A helical surface that sets oily side chains among acidic ones poses a chemical problem: a binder must cover the hydrophobic patches without burying charges that have no partner. A bacterial DUF86 domain-containing protein presented such a site to a nanobody.

Target sequence: MSHNPKVCFFDALTACEYIIEFTAGISFEQYLGDPKTRFAVERQFEILGEALNRIKKLSPELLNDVTDWQDIILFRNIVIHAYDRLNDGIVFDSAINDVPRLAEELKAILNILTEK

Starting nanobody: QVQLVESGGGLVQAGGSLRLSCAASGATDSLRIMTWFRQAPGKEREFVAAVWLNYGATTYLPSVKGRFTISRDNAKNTVYLQMSSLKPEDTAVYYCGGKLKDGSGFLFSADYWGQGTQVTVSS

Here is the predicted structure of the unmutated complex.
């Protein structure tokens, strides 16, 4: 657990980078057939949401440049339990279409915080 | 830009059926997810069902699973919500939402919204 927003942003970015790595170059069909990758990606989405939630508690103004950060924190519920026996399509779609943009936003914020 | 227009709402007795339509127009090739939400008076907006346009994957609110079916007609840029075995607790304004490929964040929001269509289920 960290009290430093920089560490929380680093944890969030690291989770995004793992999600990108784990889904690089694979199709949705390959993802569905690979439970090891699915579990790993799901865990990284949980870590991502937890890191953003810590930033919200410590310094919520730093989230102003993170697009839809509230939805990212709540995404954990969609991944785990709330809406479908087959959440794999939602998770994969978000990994491919949302996480790369989020990673770039987090990198930009970290660069600003580190230059201080 | 995308415009979304819902239709098909109305008054129906419990156990009945309705089919809602959401016609999309404009830059519809930019859409990634189409979603049905509902909002009952005095309550927060609630996710109902979604379809991922590139994967065909669908997901449903647990309380409507097995009773509601989301589907689409690609030729007409229209998404449907077939509602059956309707209950009084399904009474709400139903909204169609559209999420862009490149402009929005995560699943709980839509970039474009329709005006809504009222569904009322009587006892």
């Amino acid at each position: 657990m960290s009290h430093n927003p920089k560490v929380c942003f680093f944890d969030a970015l690291t989770a995004c980078e793992y999600i990108i790595e784990f889904t690089a170059g694979i199709s949705f069909e390959q993802y569905l057939g690979d439970p090891k990758t699915r579990f790993a990606v799901e865990r990284q989405f949980e870590i991502l949401g937890e890191a953003l939630n810590r930033i919200k508690k410590l310094s919520p103004e730093l989230l102003n440049d993170v697009t839809d950060w509230q939805d990212i924190i709540l995404f954990r519920n969609i991944v785990i339990h709330a809406y479908d026996r087959l959440n794999d399509g939602i998770v994969f779609d978000s990994a491919i279409n949302d996480v790369p943009r989020l990673a770039e936003e987090l990198k930009a914020i970290l660069n600003i915080l580190t230059e201080k | 830009q995308v415009q979304l227009v819902e239709s098909g709402g109305g008054l129906v007795q419990a156990g009945g059926s309705l089919r809602l339509s959401c016609a999309a127009s404009g830059a519809t090739d930019s859409l990634r997810i189409m979603t049905w939400f509902r909002q009952a008076p005095g309550k927060e907006r609630e996710f109902v069902a979604a379809v991922w346009l590139n994967y065909g994957a669908t997901t449903y609110l647990p309380s409507v699973k097995g009773r509601f079916t989301i589907s689409r007609d690609n030729a007409k840029n229209t998404v449907y919500l077939q509602m059956s075995s309707l209950k009084p607790e399904d009474t709400a304004v139903y909204y169609c939402g559209g999420k862009l490929k490149d402009g929005s964040g995560f699943l709980f929001s839509a970039d474009y919204w329709g005006q809504g269509t009222q569904v009322t289920v009587s006892s």

Structures and outcomes alike were computed, with a prediction rather than an assay deciding each comparison. Numbering runs sequentially along each chain, not by an antibody scheme, and all changes were in the nanobody.

At the start, R32 in CDR1 formed salt bridges with target D93 and D98. In CDR2, W52 and T59 lay against target I90, and Y55 against target F28, F92 and D93. In CDR3, F106, L107 and F108 covered the target helix from D71 to I78.

The first step changed F to L at position 106 and S to F at 109, and scored below the start. F106 had rested on target D71, I72, F75 and D98, while S109 only grazed the target. Leucine may have filled the ring's space poorly, but the variant could not be placed reliably.

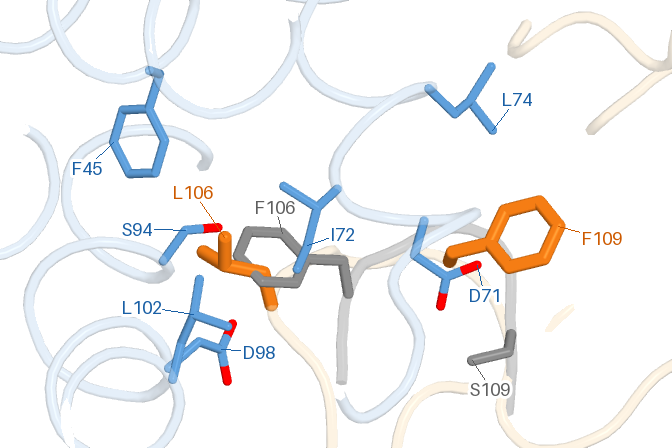
F to L at 106 and S to F at 109 near target D71, I72 and D98, with old side chains gray, new ones orange and target residues blue. Only one of the repeated predictions is pictured each time, with dashes for its possible hydrogen bonds; some don't hold up in repeat predictions, and the text doesn't count them.

Y to H at position 55, with S to R at 109, also scored below the start. Histidine offered a smaller, more polar ring to target F28 and F92, a possible cost, though the binding mode became too uncertain to tell.

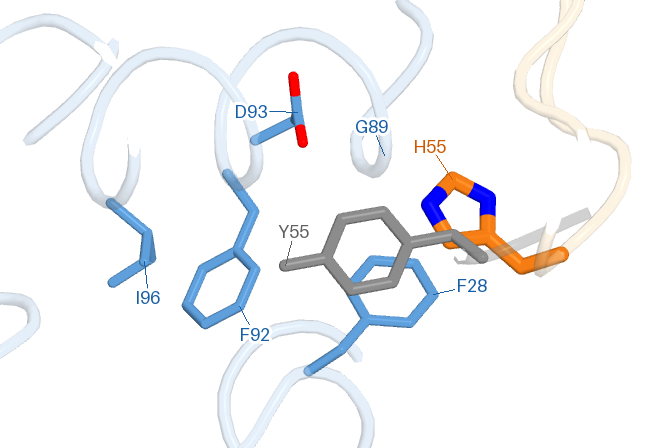
Y to H at 55, with target F28, F92 and D93.

The next step combined S to T at position 104, G to H at 105 and F to L at 106, and fell below the start. G105 had hydrogen-bonded to target D68 through its backbone. Adding a side chain there, or losing the neighboring ring, might explain why no dependable complex emerged.

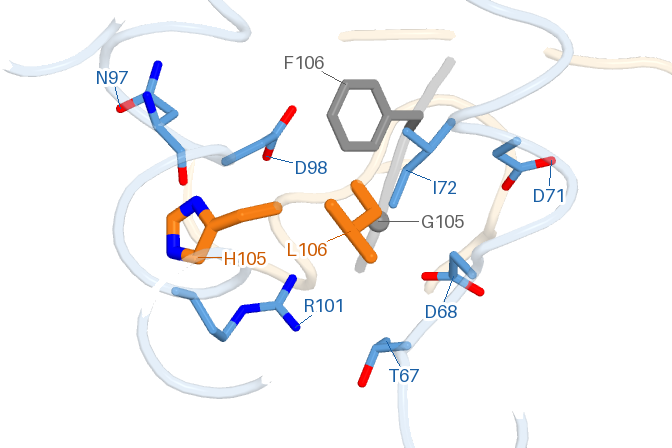
G to H at 105 and F to L at 106, with target D68, D71 and I72.

R to K at position 32 and Y to L at 55 scored below the start. Lysine kept the charge but lacked arginine's broad, forked end, which had bridged two target aspartates, and leucine lacked tyrosine's ring. Either loss could have left the placement in doubt.

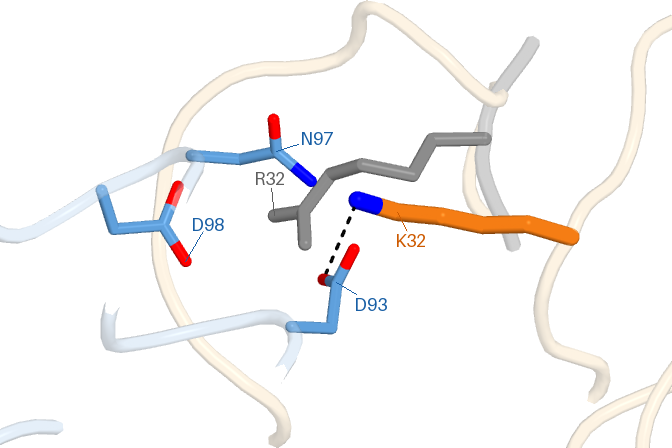
R to K at 32, with target D93, N97 and D98.

G to D at position 56, G to S at 103 and F to L at 108 scored above the start, and this variant became the current lead. L108 kept target D71 and L74 but gave up I78. Positions 56 and 103 made no lasting contact before or after, so the contacts did not explain the gain.

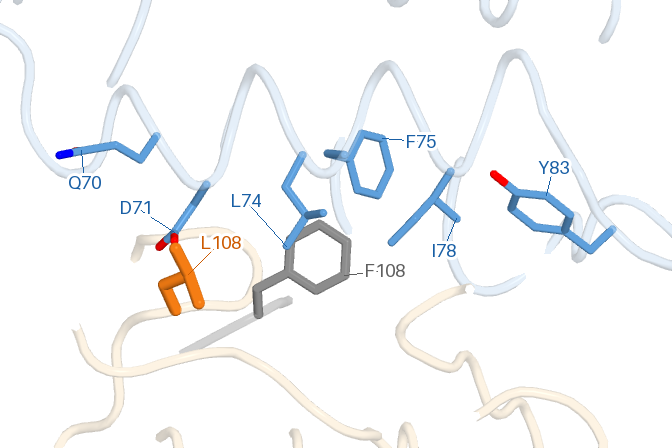
F to L at 108, with target D71, L74 and I78.

Y to L at position 55, paired with S to K at 104, scored below the current lead and gave no trustworthy arrangement. S104 had hydrogen-bonded to target R101, which lysine might repel, and the tyrosine covering target F28 and F92 was again missing.

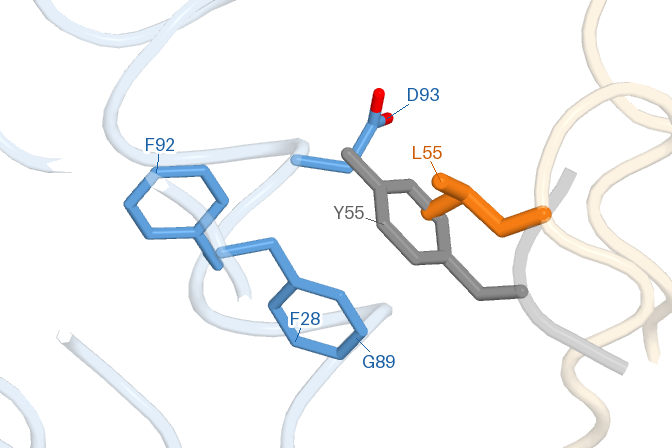
Y to L at 55, with target F28, F92 and D93.

Changing S to L at position 103 and G to T at 105 put the design far below the current lead, its placement unresolved. G105 had skimmed target D68, D98 and R101. Branched threonine may have crowded that gap or restricted the loop.

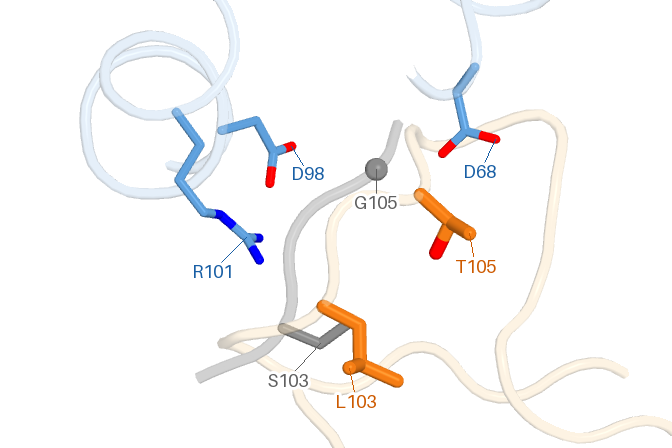
S to L at 103 and G to T at 105, with target D68, D98 and R101.

Y to D at position 55, T to L at 58 and F to W at 106 also scored far below the current lead. T58 had been peripheral, but aspartate put a like charge where Y55 had met target D93, and tryptophan perhaps overfilled the space by target F45, I72 and F75. No reliable structure could test these ideas.

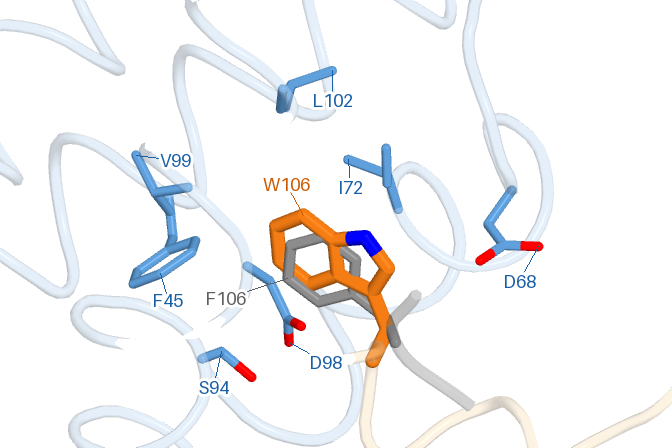
F to W at 106, with target F45, I72 and D98.

With R to S at position 32 and L to E at 107, the design scored far below the current lead and had no convincing fit. Serine could not replace the salt bridges to target D93 and D98, while glutamate brought charge where leucine had touched target F75.

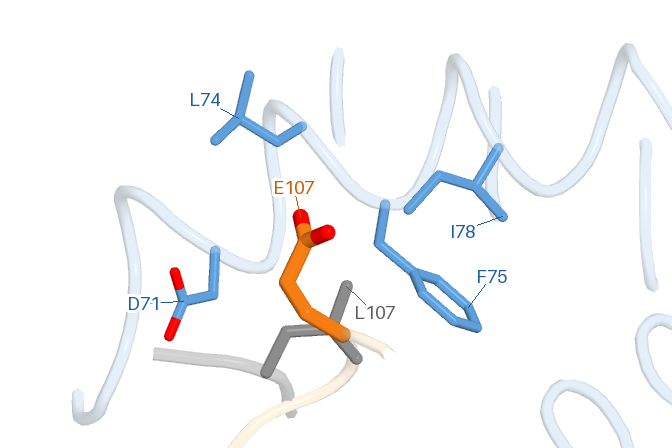
L to E at 107, with target D71, F75 and I78.

W to Y at position 52, S to G at 104 and L to E at 107 scored about level with the current lead, which was retained. The nanobody shifted. Y52 hydrogen-bonded to the backbone of target I90 instead of to D93, and G104 bonded to target D68 where serine had held R101. E107 was accommodated despite nearby target D71, suggesting that losing R32 had mattered in the previous step.

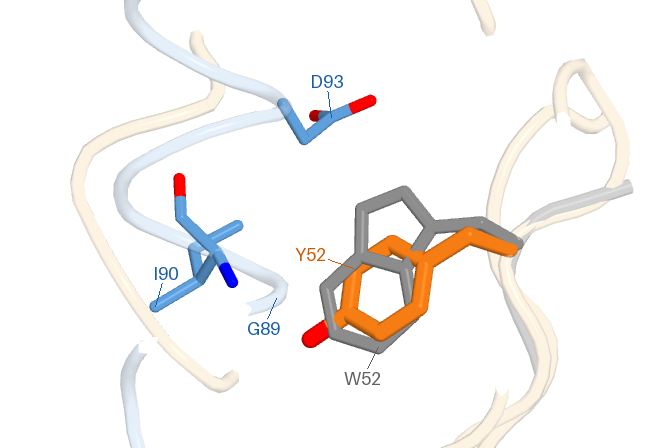
W to Y at 52, with target G89, I90 and D93, the old binder laid onto the new pose.

R to T at position 32 and S to P at 103 landed far below the current lead, without a credible complex. The salt-bridging arginine was gone again, although proline might also have distorted CDR3 from a position that made no steady contact.

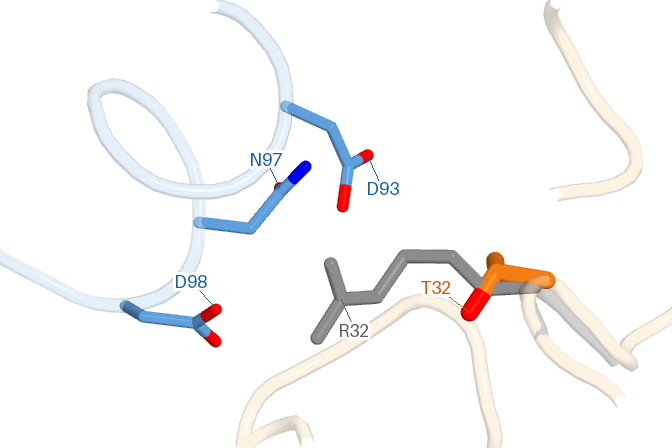
R to T at 32, with target D93, N97 and D98, the variant laid onto the earlier pose.

T to Y at position 59, L to S at 107 and S to D at 109 scored above the current lead and replaced it. As the nanobody shifted, Y59 reached target I78 in place of I90, and S107 met target D71 in place of F75. D109 lost serine's hydrogen bond to target D68, which S104 took up. The gain could not be assigned to one change.

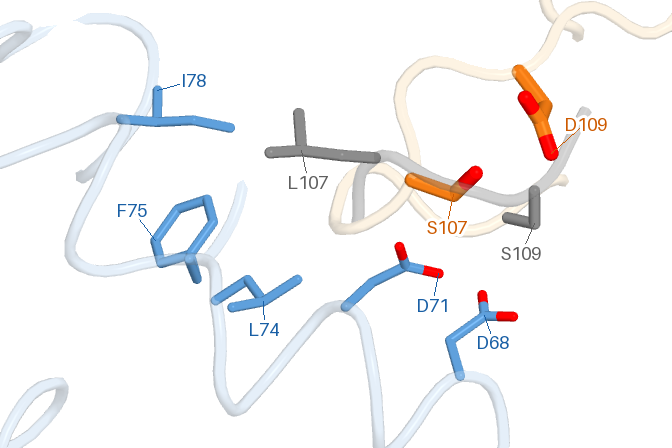
L to S at 107 and S to D at 109, with target D68, D71 and F75.

I to R at position 33, with Y back to T at 59, scored above the current lead and was carried forward. T59 hydrogen-bonded to the backbone of target L86, and Y55 gained a hydrogen bond to target D93. R33 only brushed target I90, so any contribution from it was probably indirect.

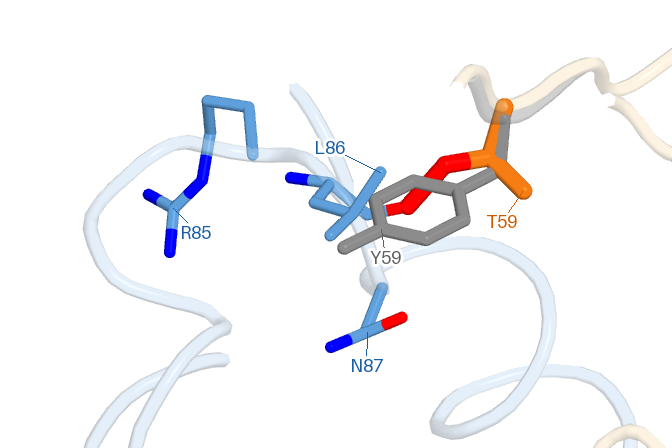
Y to T at 59, with target R85, L86 and N87, the old binder laid onto the new pose.

T to P at position 59 and F to Y at 106 scored below the current lead. Y106 touched the same target residues as phenylalanine. P59 still lay on target L86 but, having neither a hydroxyl nor a backbone NH, lost the hydrogen bond, a plausible cost.

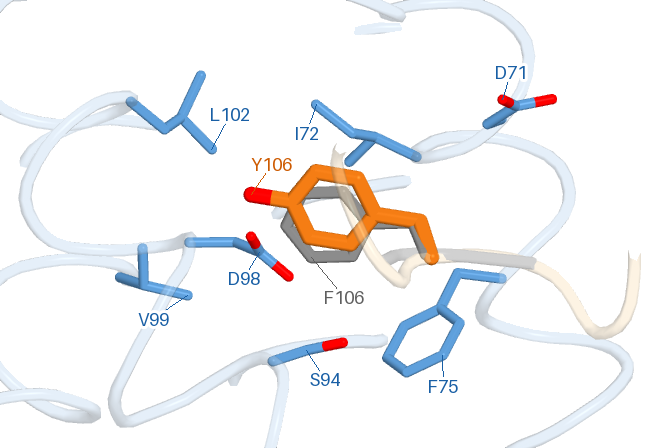
F to Y at 106, with target I72, F75 and D98.

Y to W at position 55, T to I at 59 and F to R at 106 scored far below the current lead. W55 lost the hydrogen bond to target N97, and I59 the one to target L86. R106 formed a salt bridge with target D71 but left I72, S94 and D98. The new charge pair apparently could not offset these losses.

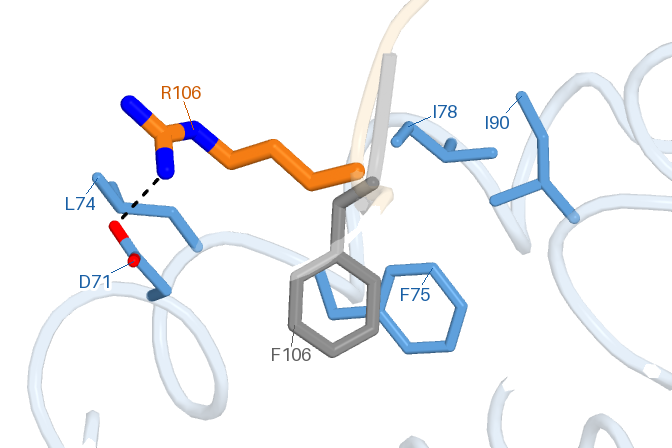
F to R at 106, with target D71, F75 and I78, the old binder laid onto the new pose.

Returning S to L at position 107 and D to S at 109 scored above the current lead and was kept. In a shifted pose, L107 covered target L74, F75 and I78 and hydrogen-bonded to D71 through its backbone. S109 removed a negative charge beside that same aspartate. Both effects probably helped.

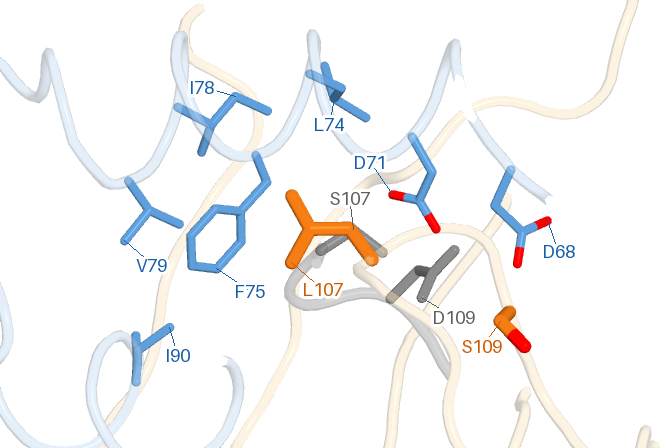
S to L at 107 and D to S at 109, with target D71, L74, F75 and I78.

This design was the best overall, scoring far above the start with a confidently predicted interface. It retained four changes: I to R at 33, G to D at 56, G to S at 103 and F to L at 108. Only R33 distinguished it from the lead of the fifth step, implying a benefit that direct contacts did not explain.

Final nanobody: QVQLVESGGGLVQAGGSLRLSCAASGATDSLRRMTWFRQAPGKEREFVAAVWLNYDATTYLPSVKGRFTISRDNAKNTVYLQMSSLKPEDTAVYYCGGKLKDSSGFLLSADYWGQGTQVTVSS

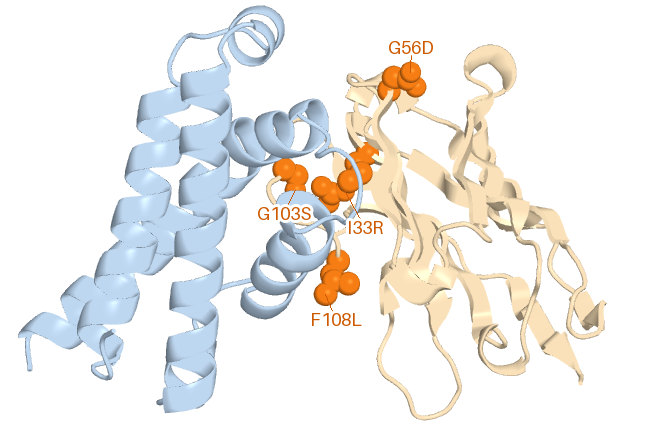
The final complex, with the target pale blue, the nanobody pale orange and side chains differing from the start as orange spheres.

The predictions favored a nanobody with arginine at 32 to bridge target D93 and D98, tyrosine at 55 against target F28 and F92, and phenylalanine at 106 against target I72 and F75. Every variant that replaced one of these scored below its parent, though always alongside other changes. Around them, the favored arrangement had an aromatic residue at 52 near target I90 and D93, threonine at 59, glycine at 105, and leucines at 107 and 108 over target L74, with the backbone of 106 to 108 hydrogen-bonding to target D71. Position 107 tolerated polar residues in some combinations. The predictions argued against giving up the arginine or the rings at 55 and 106, against adding bulk at 105 and, more tentatively, against leaving an acidic side chain beside target D71.